The target is a CheC-like protein domain-containing protein, possibly one domain of it: MVELENLESLKKMGDNSASMVMESLSEMLCMDVEMDVSAVHVDTIKSIPDILKLTGDMIVGAYVGFSGKLSGTVLTILSIESAREMADIMLAGMDEDDPQDYLTEMQESAILEIGNILTSPFIDVMADALSLELTQSPPAIACDTLSALISQSMDGASESDLAIVFNSALHVVDQNINCNILMLPDPDNVEAMINDIGSLNRTPEDS

The starting design is a 68-residue minibinder: GSITDEEKEELKEIVKPRLEYLLENFSPEEASFGTELAKKAIATDDNEKFLKYYDKFKKVYARLLRRQ

Structure prediction before any mutation:
Amino acid sequence: MVELENLESLKKMGDNSASMVMESLSEMLCMDVEMDVSAVHVDTIKSIPDILKLTGDMIVGAYVGFSGKLSGTVLTILSIESAREMADIMLAGMDEDDPQDYLTEMQESAILEIGNILTSPFIDVMADALSLELTQSPPAIACDTLSALISQSMDGASESDLAIVFNSALHVVDQNINCNILMLPDPDNVEAMINDIGSLNRTPEDS
Amino acid sequence: GSITDEEKEELKEIVKPRLEYLLENFSPEEASFGTELAKKAIATDDNEKFLKYYDKFKKVYARLLRRQ
Repeated sequence: MVELENLESLKKMGDNSASMVMESLSEMLCMDVEMDVSAVHVDTIKSIPDILKLTGDMIVGAYVGFSGKLSGTVLTILSIESAREMADIMLAGMDEDDPQDYLTEMQESAILEIGNILTSPFIDVMADALSLELTQSPPAIACDTLSALISQSMDGASESDLAIVFNSALHVVDQNINCNILMLPDPDNVEAMINDIGSLNRTPEDS
Repeated sequence: GSITDEEKEELKEIVKPRLEYLLENFSPEEASFGTELAKKAIATDDNEKFLKYYDKFKKVYARLLRRQ
């Protein structure tokens, strides 16, 4: 059961994260970035691709794990075309290689860096709001369906598990570049976040 | 802006130890964009290309240091 007060707290946390993500990406790209959607969804892991209208699509995903009293994954999602274009902006058009796969090696490196940068705002906002210390993993990148990427990034999760999804949809102004940044707490953390976010409190042993 | 050849070579000498720092202190996946930018900046003789790689490298390097 989800209580309205907890949803409002989760929404505020998501909105603060989205604002910091937008600022970070804009600074990195030296371009204006606008947030189209900032939303919190609670449903099964299986339903996430349908919620985002990405079922069956091949996408580029950069994913970073975080851990501590709260654990989960931040997943940066781009269409293949958006990934190429965003990476090319990062490279200032200097990449001379042709892709041997969906991206060149330099383009992959750029998207990995984007994933790193966009994870920090979610970590910082959650750490501050919950008075927790969190660390993040090195990033990974893959091109697959969203279902496959979630399965790869959320070790031990079942499709029937309940998920909280913080979704930030943004675009680069005056470009046809769109992305979603998802934060997905591990299933073990979801019940506490939905029912009693304060139970994740600041003492190491009682969270 | 633009730089002279002498300024470019001076900045390369700043980039080299930073590249070594990244290689020693970060995983390849974490630092790959930074290390590739550094390698390209060091390798090029073109001043305009150097400035583009260097400007991006500075931002990436600073961000990686903040994560430590």

The site is mostly helical, with a nonpolar patch at target M90, L91, M94 and M106, acidic residues at E96 and E113, and a loop bearing P138 and P139. The binder approaches with its second and third helices and the loop preceding the second. Nothing here rests on measurement; all structures and effects are predicted.

## Variant 1: E29I

Compared with the starting design, E29I is predicted to bind worse. The binder's loop glutamate rests against target P139, whereas the isoleucine variant cannot be placed reliably. This exposed position may suit a flexible, acidic side chain.

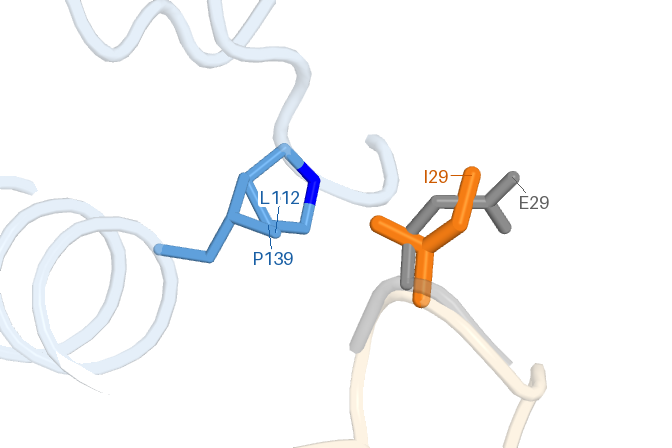
E29I near target L112 and P139, with the old side chain gray, the new one orange and target residues blue. In every panel, a dashed line is a polar contact in that particular model; the text counts only contacts that most of the models share.

## Variant 2: F33I

For F33I, the predicted outcome is a loss of affinity. Binder F33, in helix 2, lies among target M90, L91, M106, S109, A110 and E113. With isoleucine, no dependable pose emerges, suggesting that a shorter, branched group cannot fill the ring's space.

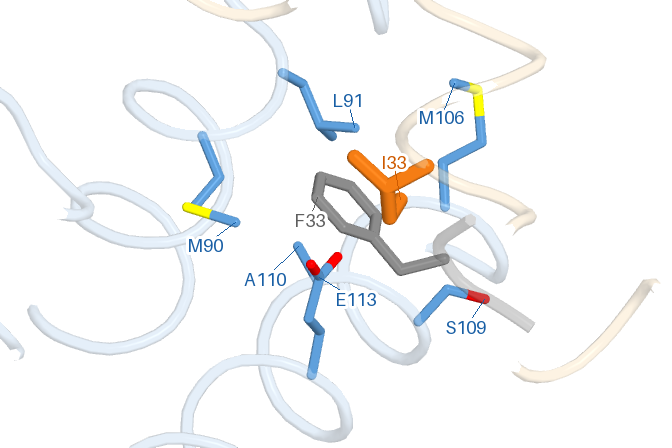
F33I amid target M90, L91, M106, S109, A110 and E113.

## Variant 3: V60P

Introduce V60P and predicted binding improves. In helix 3, valine and proline alike only graze target E113. Elsewhere, binder S32 gains packing on target S109, while binder F33 loses target M106. Proline usually disturbs a helix, and these contacts do not explain its advantage. V60P becomes the working design.

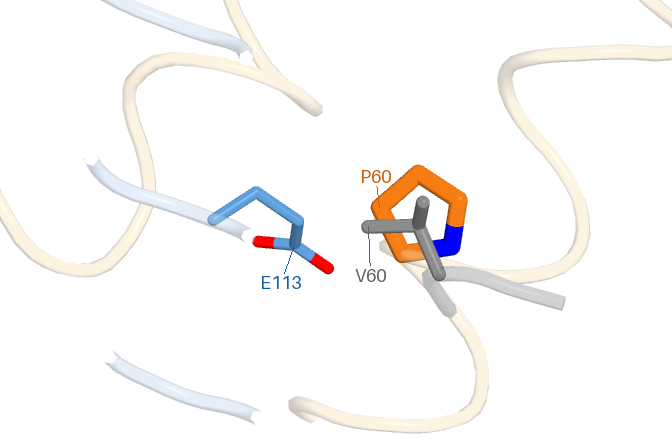
V60P beside target E113.

## Variant 4: S32F+R63Q

With S32F+R63Q, the model points to a far poorer binder than the working design. Binder S32 hydrogen-bonds to target S109, and binder R63 forms a salt bridge with target E113 while touching N116 and I117. The replacements remove a hydroxyl and a charge, and the pose becomes uncertain. Either could be responsible.

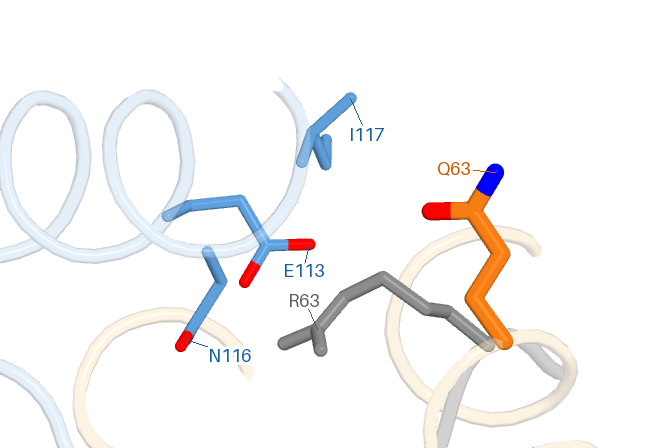
R63Q, laid onto the earlier design's pose, with target E113, N116 and I117.

## Variant 5: K40I+K52L

Set against the working design, K40I+K52L has far weaker predicted binding. Binder K40 pairs with target D97 and lies on M106; binder K52 lies on target M94. No reliable complex results. Nonpolar substitutes might suit methionines, but they sacrifice reach and positive charge beside an acidic loop.

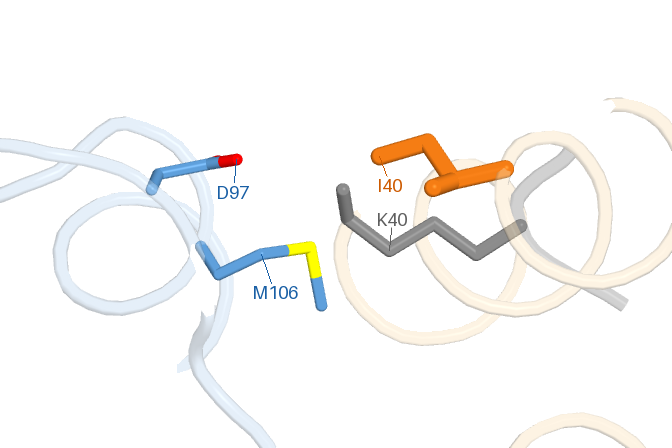
K40I, laid onto the earlier design's pose, with target D97 and M106.

## Variant 6: E30L+E36Q

The forecast for E30L+E36Q is a large loss of affinity. In helix 2, binder E30 touches target P138 and makes a backbone hydrogen bond to N116, while binder E36 lies on target M106, close to the like-charged E105. Glutamine should ease that repulsion, yet the variant finds no trustworthy placement. The two effects cannot be separated.

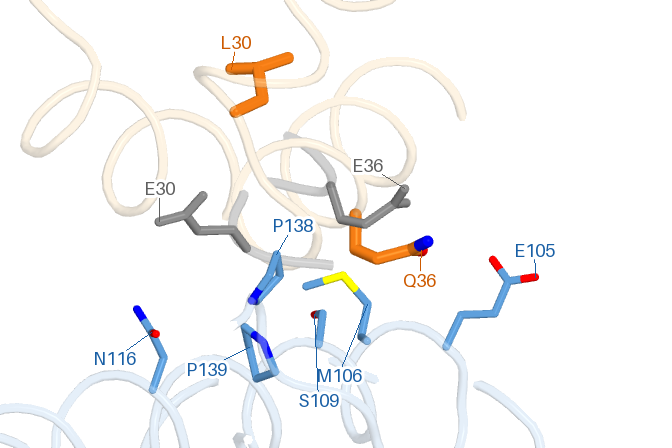
E30L+E36Q with target E105, M106, S109, N116, P138 and P139.

## Variant 7: E36L

Make the replacement E36L and modelled binding strengthens. Leucine keeps the contact with target M106 and packs against E105, plausibly exchanging repulsion for nonpolar contact. Elsewhere, binder R67 gains a salt bridge to target D124, and binder L37 leaves target M106. E36L is carried forward.

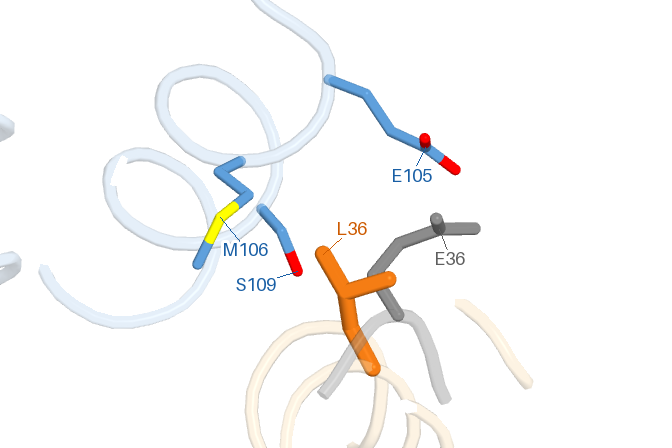
E36L with target E105, M106 and S109.

## Variant 8: F33N

F33N is expected to make a much poorer binder. Phenylalanine packs against target M90, L91, S109, A110 and E113, with a backbone hydrogen bond to S109. Asparagine, small and polar, yields no credible pose. As with isoleucine, the missing aromatic surface is the likely cause.

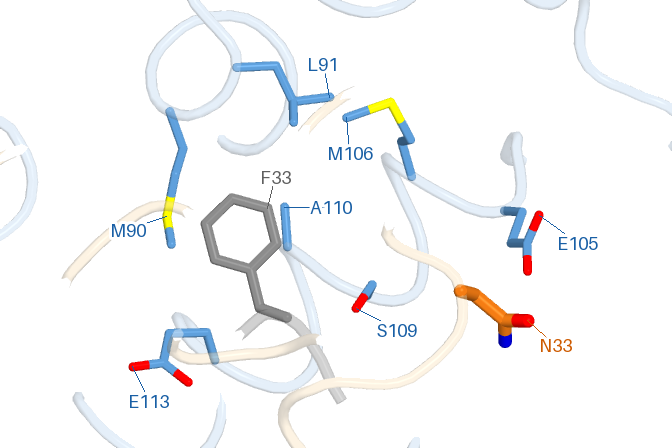
F33N, laid onto the earlier design's pose, with target M90, L91, E105, M106, S109, A110 and E113.

## Variant 9: P60K

Beside the working design, P60K is computed to bind worse. Proline only brushes target M28 and E113, whereas lysine packs on E113 and forms a salt bridge with it. Binder K56 also shifts its hydrogen bond from the backbone of target M90 to that of M28. The contacts leave the decline unexplained; an added salt bridge need not help.

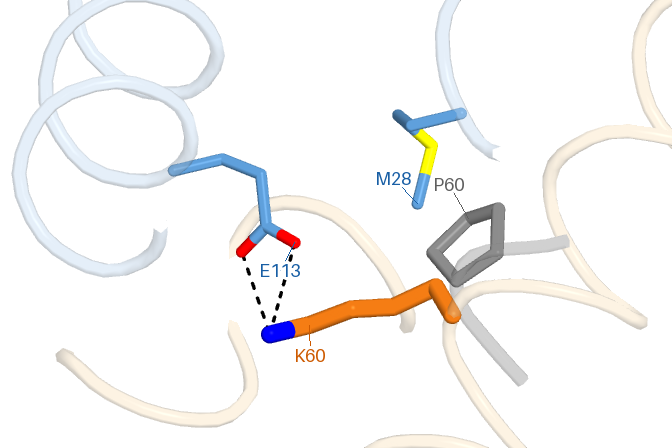
P60K with target M28 and E113.

## Variant 10: K52R+P60A+R67N

For K52R+P60A+R67N, the prediction is a gain of affinity. In helix 3, arginine retains lysine's contact with target M94, alanine stays as marginal as proline, and asparagine gives up the bridge to target D124. Binder K56 gains packing on target M90 and a hydrogen bond to the M28 backbone, and binder K59 reaches target C30. The helix may sit better, though no single replacement can be credited. All three enter the working design.

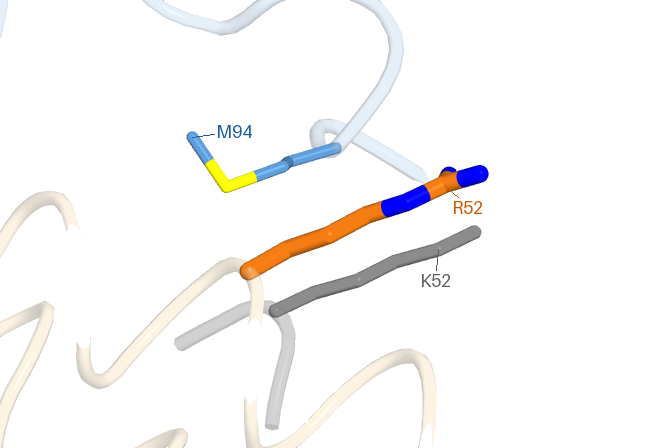
K52R beside target M94.

## Variant 11: K49H

Introduce K49H and predicted binding falls sharply. The binder's lysine forms a salt bridge with target E96; histidine, shorter and mostly neutral, scarcely reaches target M94 or E96. Binder R52 gains a hydrogen bond to the target A92 backbone, but binder L36, K56 and K59 each lose packing. The bridge may therefore help position the wider interface.

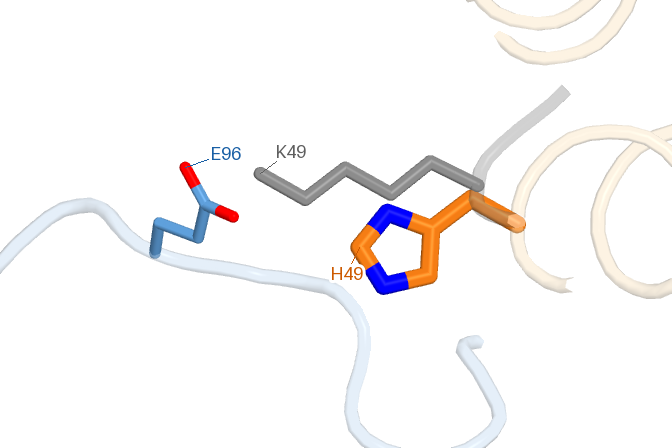
K49H beside target E96.

## Variant 12: E20K+L36E+R52K

E20K+L36E+R52K is predicted to be a far weaker binder. Position 20, in helix 1, has no lasting target contact with either side chain, and position 52 keeps touching target M94. Glutamate at 36 again sits near target E105, while binder K56 and K59 lose their hold around target M28 and C30. Renewed repulsion fits the earlier E36L result, but is not isolated here.

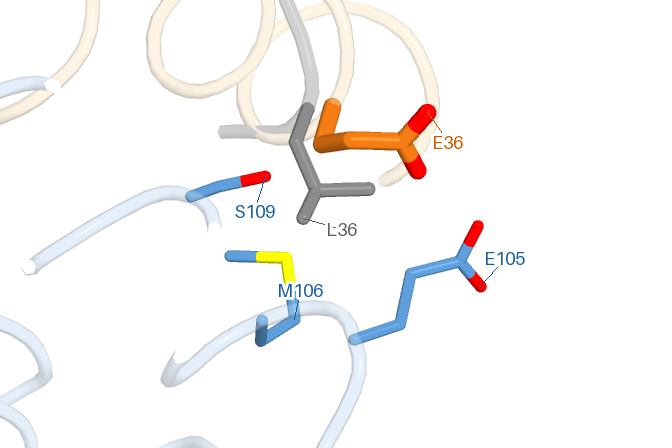
L36E with target E105, M106 and S109.

## Variant 13: A60V+R63Y

Compared with the working design, A60V+R63Y binds better in the model. Valine packs on target M28, which alanine hardly touched. Tyrosine loses arginine's bridge to target E113, but keeps M28 and I117 and adds S24. Together they appear to cover this largely nonpolar patch more fully, and both are kept. Since proline earlier outperformed valine, the preference at 60 seems to depend on its surroundings.

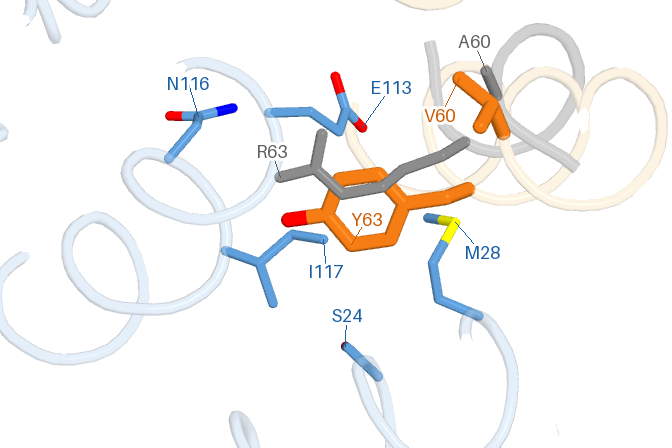
A60V+R63Y with target S24, M28, E113, N116 and I117.

## Variant 14: L64Y

The predicted result of L64Y is a large loss of affinity. The binder's leucine, in helix 3, just skims target E113. Tyrosine packs against that glutamate and hydrogen-bonds to it, while binder K59 loses target M28. The larger ring may displace the helix, although the contacts do not account for so steep a decline.

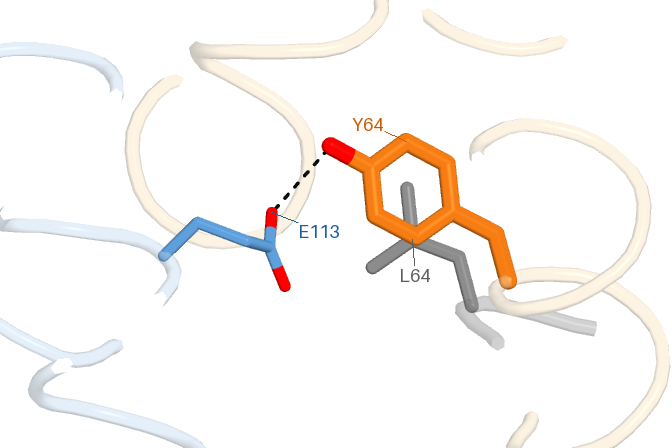
L64Y beside target E113.

## Variant 15: F33M+R52E+Y53N

Combine F33M+R52E+Y53N and expected binding drops steeply. The variant removes the ring beside target M90 and L91, the arginine that hydrogen-bonds to the target G93 backbone, and the tyrosine lying on target M94. Its pose is unreliable. Lost aromatic packing and a new negative charge near an acidic loop could both contribute.

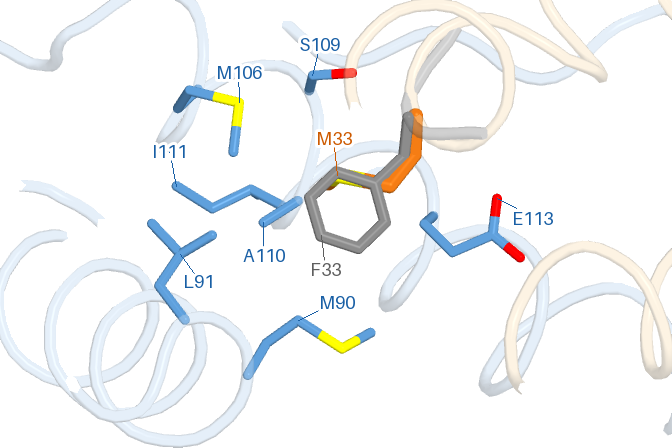
F33M, laid onto the earlier design's pose, with target M90, L91, M106, S109, A110, I111 and E113.

## Variant 16: E29R

E29R is likely, by prediction, a far poorer binder than the working design. Glutamate lies against target P138 and P139, while arginine leaves the placement in doubt. Neither a nonpolar nor a basic substitute serves here, but packing on prolines does not explain why.

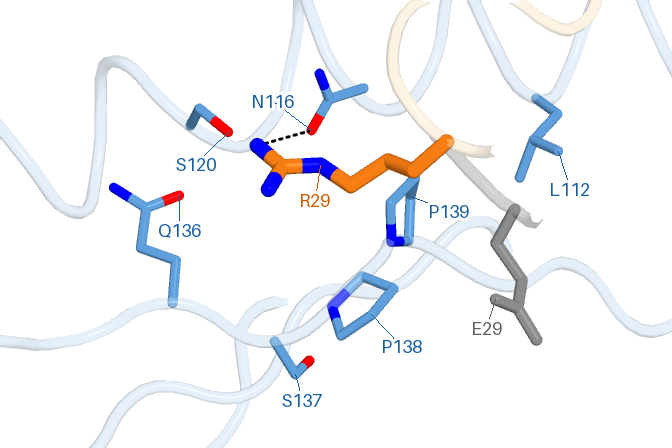
E29R with target L112, N116, S120, Q136, S137, P138 and P139.

## What the predictions favor

The best design is variant 13, which carries E36L+K52R+R63Y+R67N, with position 60 back at its original valine. It has a confidently modelled interface and is predicted to bind far better than the start.

Its sequence is: GSITDEEKEELKEIVKPRLEYLLENFSPEEASFGTLLAKKAIATDDNEKFLRYYDKFKKVYAYLLRNQ

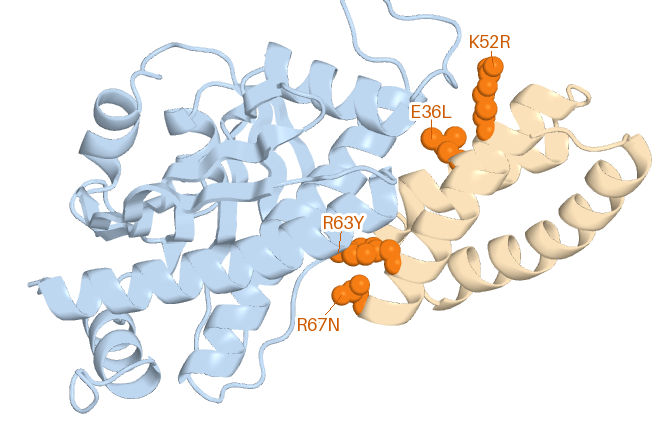
The final complex, with the target pale blue, the binder pale orange and side chains that differ from the start as orange spheres.

At the center, the predictions favor phenylalanine at binder position 33, against target M90, L91 and A110, and leucine at 36, against target E105 and M106. Binder V60 and Y63, supported as a pair, cover target M28, with the ring extending to S24 and I117.

Around this core, they favor lysine at binder position 49 for target E96, and glutamate at 29 beside the target's prolines. Binder S32 hydrogen-bonds to target S109, and binder K40, R52, Y53 and K56 line the methionine-rich surface and its adjoining loop, although none of these was tested alone.

The predictions discourage removing the ring at 33, placing an acid at 36, substituting histidine at 49, and putting isoleucine or arginine at 29. Nor do they reward new polar bonds to target E113 from lysine at 60 or tyrosine at 64.